# Reading a nanobody interface, mutation by mutation

The starting design is a 120-residue nanobody (VHH) that sits against several strands and adjoining loops of its target, a YtkA-like domain-containing protein. All structures and binding outcomes here are computed, and none has been measured.

Target sequence: MNRTLSSGRAVLLLGLLAMNPVSAGAAAQDYEFTLLKSDIRQSRNAMVELRMTDRRSGAPVSDAIIFNTALDMAPDGMPDMGAAIEPVGSSEPGVYHFKADLSMAGGWRLRIGVMIQGEPEPVERDLILKVSP

Starting design: DVQLVESGGGLVQAGGSLRLSCAASGFTFSSYNMYWGRQAPGKGREWVSDIKPDGRPTYYASSVKGRFTISRDNAKNTLYLQMNNLKPEDTALYYCVKVDKDGWNFRLVWGQGTQVTVSS

Predicted structure:
Amino acid sequence: MNRTLSSGRAVLLLGLLAMNPVSAGAAAQDYEFTLLKSDIRQSRNAMVELRMTDRRSGAPVSDAIIFNTALDMAPDGMPDMGAAIEPVGSSEPGVYHFKADLSMAGGWRLRIGVMIQGEPEPVERDLILKVSP
Amino acid sequence: DVQLVESGGGLVQAGGSLRLSCAASGFTFSSYNMYWGRQAPGKGREWVSDIKPDGRPTYYASSVKGRFTISRDNAKNTLYLQMNNLKPEDTALYYCVKVDKDGWNFRLVWGQGTQVTVSS
């Protein structure tokens, strides 16, 4: 599904964007994405749970639109090894659920792209999972 | 060259209906999620709704739920927004939106927008 991501470009663009008043709301830095569990037992139907919080207010981000999710084993040096993942809803404000095929143990990277109300640009994040036998 | 061209806006009385269209070209429309966004005068952009390639919507803004219906016709490369029971608060420039992949990054492609004005 998602074949390429560039999470490291924010450092260079941050300098340029800081000089532009129209884009002064640097969205990625304003949000906290937290896995409720980052160590998950392997399963073909693993539940992954993500909390999204606005750092500025502490409020949950309750109406994000998740437009992309991808899993790969880049933490173990195998970025071409992917797995299925899909959003399956939200159980409470700011908490988003995903069903994932985590049948291979090891280190996994969850790449997520979301649209947040009030933000003109997508917010992208990489999160690290450990999948245990 | 991705193009998104919205139409169907206009002036309508509160309680009325409009159907917006977005003609898409320059990409495989049937393979992409599509989105409607809007921007009211003096306010930031707001997401209205999404739709999956198979025609299933997954999101409506709380302010429009039950009144607006997103749909698509993949054979015609066209996205729609049926807006019923319109309120003055729905007055905005409405945009058809696609997420595009630019190398390692995602970015939004917005159409030019179609104006909806709801008089009280």
């Amino acid at each position: 599904m998602n074949r390429t991501l560039s999470s490291g470009r924010a450092v260079l663009l941050l300098g340029l964007l800081a000089m532009n008043p129209v884009s002064a709301g640097a969205a990625a830095q304003d949000y906290e994405f937290t896995l409720l569990k980052s160590d998950i037992r392997q399963s073909r139907n693993a539940m992954v749970e993500l909390r999204m919080t606005d750092r500025r207010s502490g409020a949950p981000v309750s109406d994000a639109i998740i437009f992309n999710t991808a899993l790969d084993m880049a933490p173990d040096g195998m970025p071409d090894m992917g797995a299925a993942i899909e959003p399956v809803g939200s159980s409470e404000p700011g908490v988003y659920h995903f069903k994932a095929d985590l049948s291979m143990a090891g280190g996994w990277r969850l790449r997520i792209g979301v649209m947040i109300q009030g933000e003109p640009e997508p917010v992208e994040r990489d999160l690290i999972l450990k999948v245990s036998p | 060259d991705v193009q998104l061209v919205e139409s169907g806006g206009g002036l309508v009385q509160a309680g009325g209906s409009l159907r917006l269209s977005c003609a898409a070209s320059g990409f495989t429309f049937s393979s992409y999620n599509m989105y409607w966004g809007r921007q009211a005068p003096g306010k930031g952009r707001e997401w209205v709704s999404d739709i999956k390639p198979d025609g299933r919507p997954t999101y409506y803004a709380s302010s429009v739920k039950g009144r607006f219906t997103i749909s698509r016709d993949n054979a015609k490369n066209t996205l729609y927004l049926q807006m019923n029971n319109l309120k003055p608060e729905d007055t905005a420039l409405y945009y058809c939106v696609k997420v595009d992949k630019d190398g390692w990054n995602f970015r939004l492609v917005w159409g030019q927008g179609t104006q909806v004005t709801v008089s009280s």

Residues are numbered sequentially along each chain, without an antibody numbering scheme. The binder's Tyr35 (CDR1) rests on target Met115, while its framework Trp47 lies against target Ile65, Met115 and Gln117. Tyr59 (CDR2) covers target Asp63 and Ile65 and hydrogen-bonds to Gln117. In CDR3, Val99 meets target Phe67, Phe106 spans target Phe67, Asn68 and Glu124, and Leu108 leans on target Pro122.

## 1. Leucine in place of Val99

When leucine is introduced in place of the binder's Val99, predicted binding improves. Both side chains contact Phe67 on a target strand, but leucine reaches farther. The pose shifts, and new contacts appear: binder Tyr59 hydrogen-bonds to target Asp63, binder Trp104 meets target Ile112, and binder Phe106 reaches target Pro122. The gain may come from this broader reseating. Leu99 is carried forward.

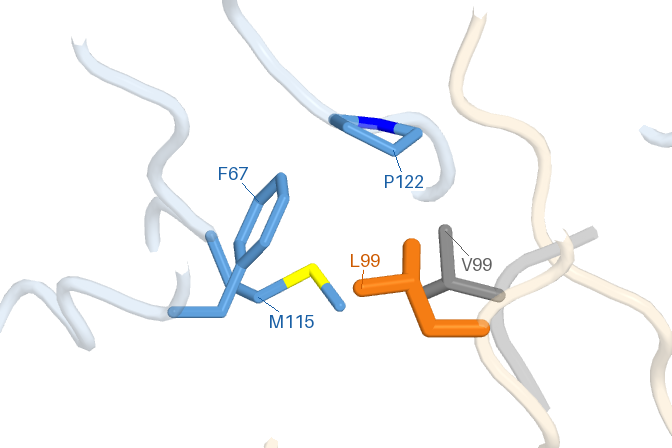
Leucine (orange) in place of Val99 (gray), with target Phe67, Met115 and Pro122 (blue) and the old binder laid onto the new pose. In every panel, a dashed line is a polar contact in that particular model; the text follows the consensus of the predictions, so the two can differ.

## 2. Glutamine in place of Asp50, tryptophan in place of Asp100

Given these two mutations, the design is expected to fall far short of the best design so far. Asp50 in CDR2 had rested on target Ile65, while Asp100 in CDR3 had no steady contact. Both mutations remove a negative charge and add bulk, but without a reliable pose, neither can be singled out. Both aspartates stay.

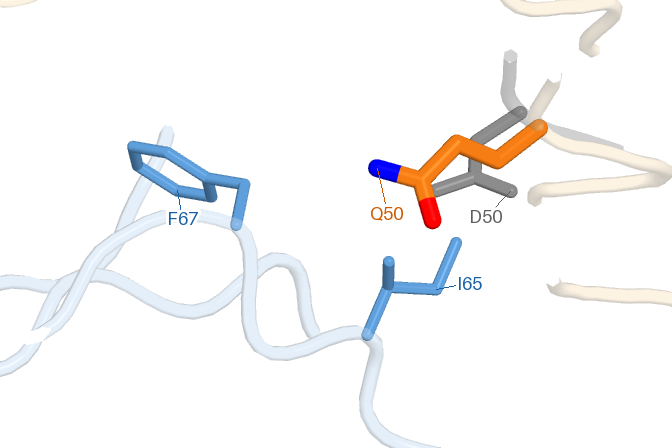
Glutamine in place of Asp50, with target Ile65 and Phe67.

## 3. Tyrosine in place of Gly26, glutamate in place of Tyr59

The predicted binding verdict on this pair is about steady. Position 26 in CDR1 makes no lasting contact either way. Binder Glu59 gives up tyrosine's contacts with target Asp63, Ile65 and Gln117 and only grazes Ala64, and binder Leu108 leaves target Glu121. New hydrogen bonds between binder Ser62 and target Asp63 may compensate. Neither mutation is kept.

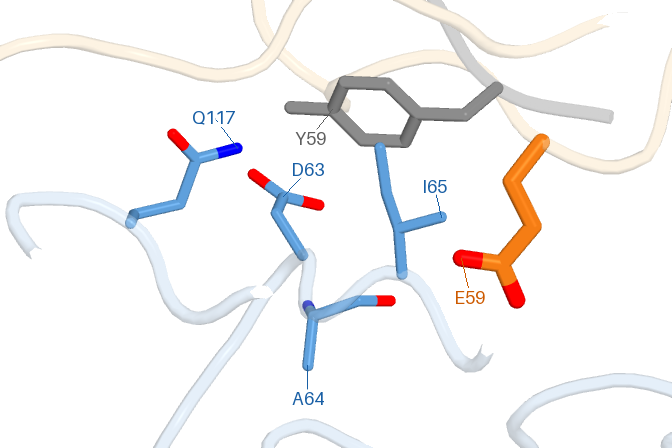
Glutamate in place of Tyr59, with target Asp63, Ala64, Ile65 and Gln117.

## 4. Phenylalanine in place of Asn33, asparagine in place of Phe106

If the binder takes these mutations, it is predicted to bind less strongly. Asn33 in CDR1 had only brushed target Phe67, whereas binder Phe106 had covered target Phe67, Asn68, Pro122 and Glu124. A small amide is probably a poor substitute for that ring, although the pose is uncertain and either mutation could be responsible. Both are dropped.

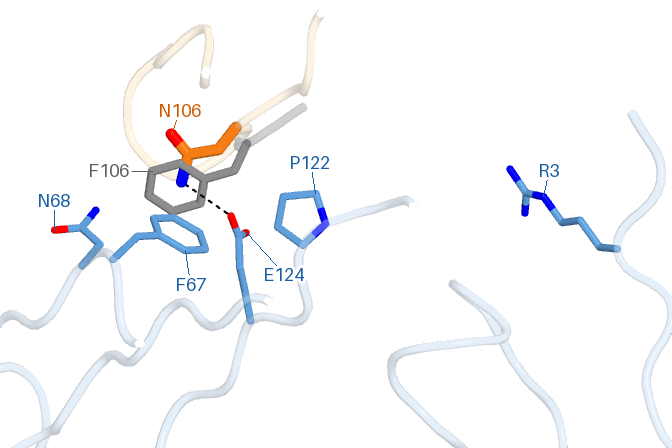
Asparagine in place of Phe106, with target Phe67, Asn68, Pro122 and Glu124.

## 5. Alanine in place of Tyr59, aspartate in place of Leu99, phenylalanine in place of Trp104

When these three enter the best design so far, predicted binding declines sharply. No dependable pose emerges. Alanine removes the ring that lay on target Asp63 and Ile65, aspartate puts a charge where leucine met target Phe67, and phenylalanine shrinks the CDR3 side chain that touched target Asn68, Arg111 and Ile112. Any of these could contribute, and none is kept.

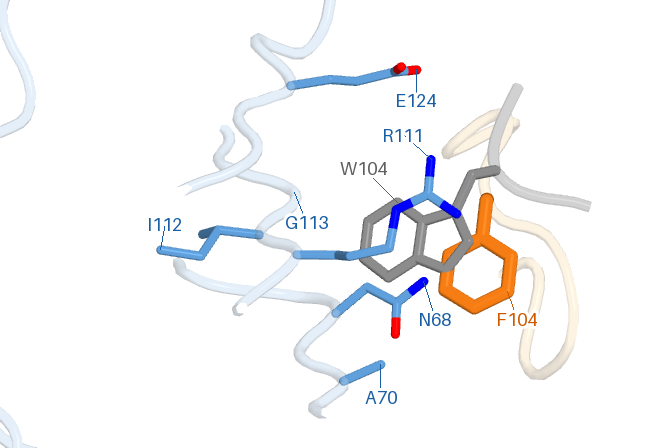
Phenylalanine in place of Trp104, with target Asn68, Arg111, Ile112 and Glu124.

## 6. Tyrosine in place of both Trp104 and Arg107

Given the two CDR3 tyrosines, the design is expected to surpass the best design so far. Tyr104 only skims target Arg111 and Glu124, where tryptophan had pressed on Asn68, Arg111 and Ile112. Tyr107 brushes target Pro122, where arginine had no steady contact. Framework Trp110 gains a hydrogen bond to the backbone of target Pro120, while binder Phe106 loses target Pro122. These mixed changes do not clearly explain the gain or assign it to either tyrosine. Both are carried forward.

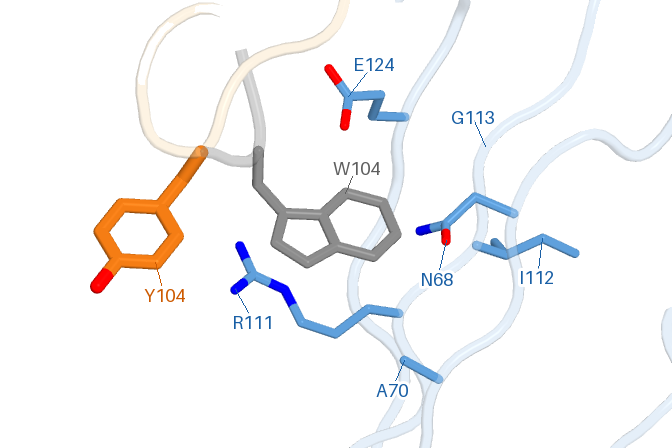
Tyrosine in place of Trp104, with target Asn68, Arg111, Ile112 and Glu124.

## 7. Valine in place of Tyr59, phenylalanine in place of Leu99, tryptophan in place of Phe106

The computed verdict on this trio is much weaker binding. Valine cannot make tyrosine's hydrogen bond to target Gln117, and enlarging both binder residues that meet target Phe67 may crowd that patch. With no trustworthy pose, these remain inferences. The design is set aside.

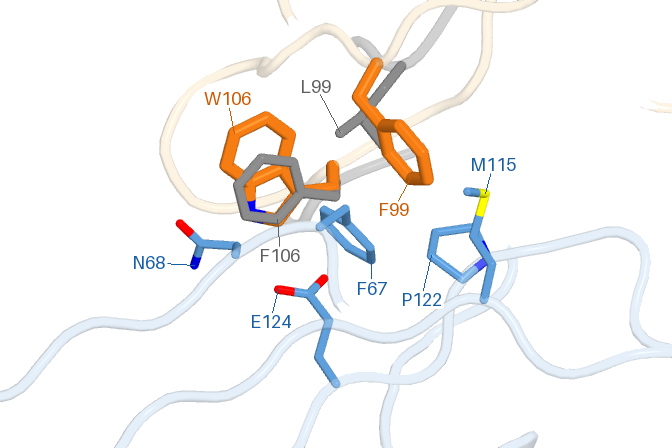
Tryptophan in place of Phe106 and phenylalanine in place of Leu99, with target Phe67, Asn68, Met115, Pro122 and Glu124.

## 8. Asparagine in place of Leu108

If this single CDR3 mutation is made, the binder is predicted to bind far less strongly. Leucine had contacted target Met115, Glu121 and Pro122. Asparagine keeps Pro122, hydrogen-bonds to the backbone of target Pro120, and bonds through its own backbone to target Glu121. However, it no longer touches Met115, and binder Phe106 loses target Asn68. In this setting, the new hydrogen bonds apparently do not repay the lost packing. The best design so far is unchanged.

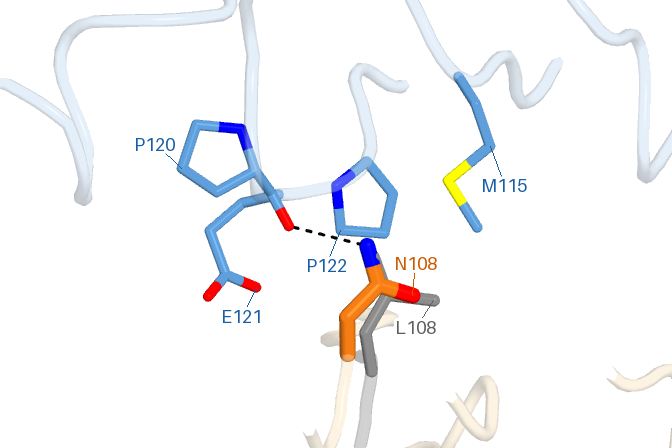
Asparagine in place of Leu108, with target Met115, Pro120, Glu121 and Pro122.

## 9. Histidine in place of Asn105

When histidine is introduced at this CDR3 position, predicted binding holds about steady. A glancing contact with target Glu124 becomes a hydrogen bond, a natural pairing of imidazole and carboxylate. Binder Phe106 regains target Pro122, but binder Trp110 loses its bond to target Pro120, so gains and losses may cancel. The mutation is not adopted here.

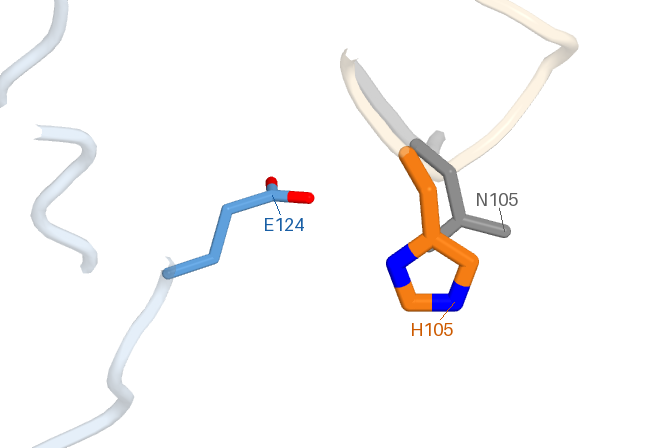
Histidine in place of Asn105, with target Glu124.

## 10. Leucine in place of Tyr35, valine in place of Leu99, lysine in place of Phe106

Given these three mutations, the design is expected to bind far more weakly than the best design so far. It loses the ring that lay on target Met115, shortens one partner of target Phe67, and turns the other into a flexible, charged chain. Lost hydrophobic contact is a plausible cause, but the binder cannot be placed reliably and the effects cannot be separated. None is kept.

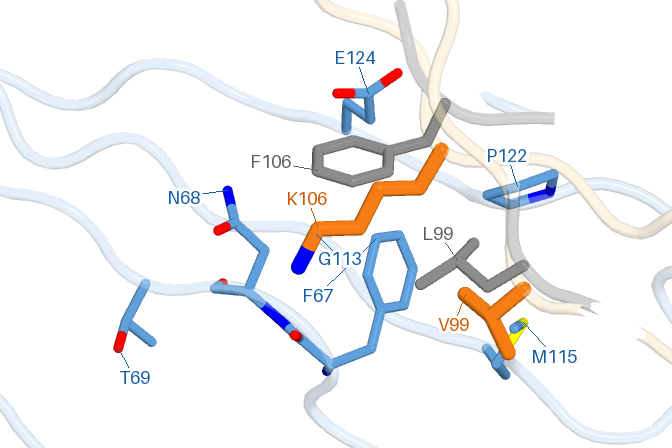
Lysine in place of Phe106 and valine in place of Leu99, laid onto the earlier design's pose, with target Phe67, Asn68, Met115, Pro122 and Glu124.

## 11. Leucine in place of Phe106, tryptophan in place of Tyr107, isoleucine in place of Leu108

The verdict on these CDR3 mutations is a large drop in predicted binding. Leu106 contacts target Phe67, Pro122 and Glu124 but misses Asn68. Binder Trp107 finds no steady partner, and Ile108 retains only target Pro122. The pose shifts, and framework Arg45, Trp47 and Trp110 lose hydrogen bonds to the target backbone at Gly118, Glu119 and Pro120, respectively. Seemingly conservative mutations may thus unseat contacts elsewhere. All three are discarded.

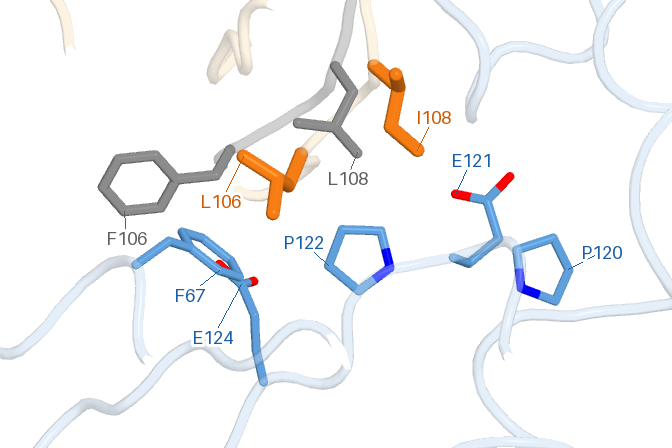
Leucine in place of Phe106 and isoleucine in place of Leu108, with target Phe67, Pro120, Glu121, Pro122 and Glu124 and the old binder laid onto the new pose.

## 12. Glycine in place of Asn105

If the binder takes glycine here, it is predicted to bind about as strongly. Both residues merely graze target Glu124, suggesting that the asparagine side chain contributes little. Binder Asp50 picks up target Ile65 and binder Phe106 picks up target Pro122, without evident benefit. Glycine is not kept.

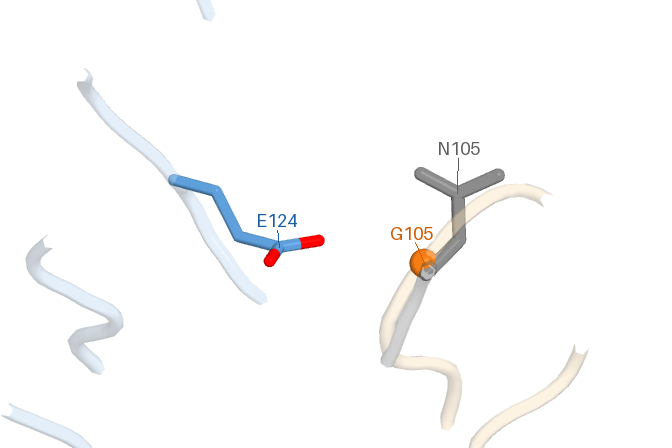
Glycine in place of Asn105, with target Glu124.

## 13. Histidine in place of Asn105, arginine in place of Tyr107, asparagine in place of Leu108

When these three enter the best design so far together, predicted binding improves. Binder His105 hydrogen-bonds to target Glu124, and Arg107 lightly touches target Glu121 and Pro122, placing a positive charge near an acidic loop. Binder Asn108 makes the same hydrogen bonds as in design 8, but now rests on target Met115 as well as Pro122. Binder Asp50, Leu99 and Phe106 gain target Ile65, Met115 and Pro122, respectively.

Alone, histidine is neutral and asparagine harmful, so the neighbors may help seat the amide without sacrificing packing. All three are carried forward.

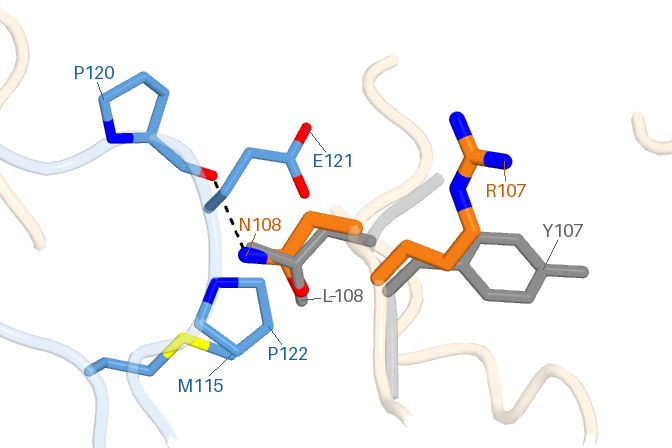
Asparagine in place of Leu108 and arginine in place of Tyr107, with target Met115, Pro120, Glu121 and Pro122.

## 14. Leucine in place of Asn108

Given leucine again, the design is expected to fall far short of the best design so far. Leucine contacts target Met115, Glu121 and Pro122, but asparagine's hydrogen bonds disappear. Binder Trp47 also loses target Ile116 and Pro120, and binder Leu99 loses target Met115. Set beside design 8, this shows that the preference at binder position 108 depends on its neighbors: leucine with Asn105 and Tyr107, asparagine with His105 and Arg107. Asn108 stays.

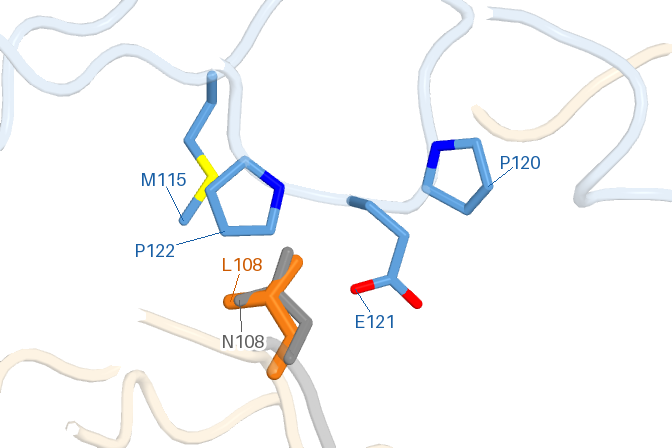
Leucine in place of Asn108, with target Met115, Pro120, Glu121 and Pro122.

## 15. Glycine in place of Tyr104

The predicted binding verdict for this CDR3 mutation is about steady. Tyrosine had lain against target Arg111 and hydrogen-bonded to it, whereas glycine only brushes target Glu124. The contacts do not explain why the loss costs so little. Tyr104 is retained.

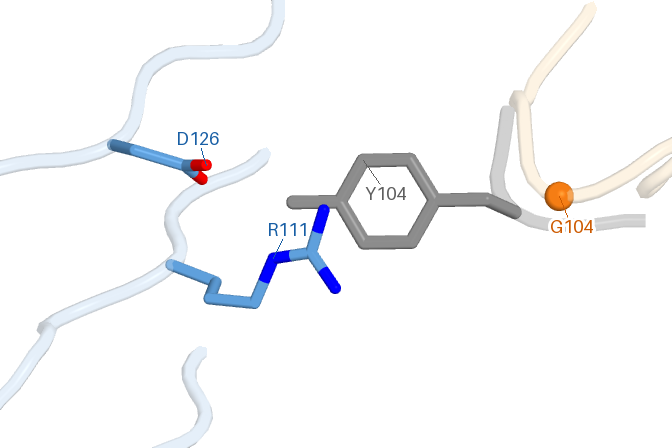
Glycine in place of Tyr104, with target Arg111 and Asp126.

## What this target wants from a binder

Design 13 is the best overall, with a confidently modelled interface and far better predicted binding than the start. It differs from the starting design by Leu99, Tyr104, His105 and Asn108.

Final design: DVQLVESGGGLVQAGGSLRLSCAASGFTFSSYNMYWGRQAPGKGREWVSDIKPDGRPTYYASSVKGRFTISRDNAKNTLYLQMNNLKPEDTALYYCVKLDKDGYHFRNVWGQGTQVTVSS

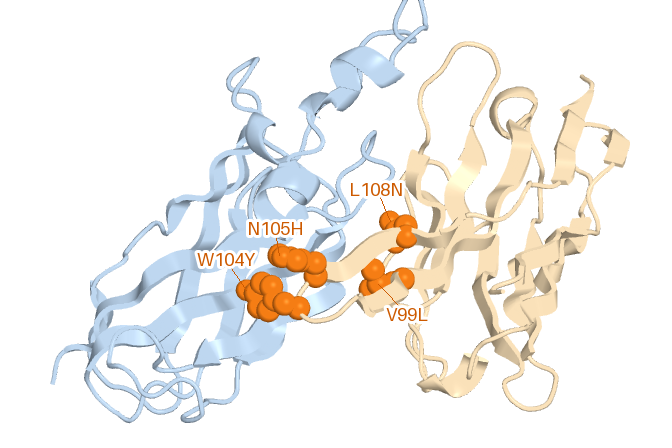
The whole final complex, with the target pale blue, the binder pale orange and the side chains that differ from the start as orange spheres.

The predictions favor hydrophobic cover for target Ile65, Phe67 and Met115, supplied by binder Tyr35, Trp47, Leu99 and Phe106. Leucine is preferred to valine at 99. Every design replacing Phe106 fares worse, although each also carries other mutations.

Along the target loop from Ile116 to Pro122, the predictions favor hydrogen bonds to the backbone from binder Arg45, Trp47, Trp110 and Asn108, with that asparagine accompanied by His105 and Arg107. Binder positions 104 and 105 appear more forgiving, each accepting glycine in the setting tried.

The predictions argue against combinations that put charge or extra bulk beside target Phe67, mutations that pull the framework off the target loop, and choosing binder residue 108 without regard to its neighbors.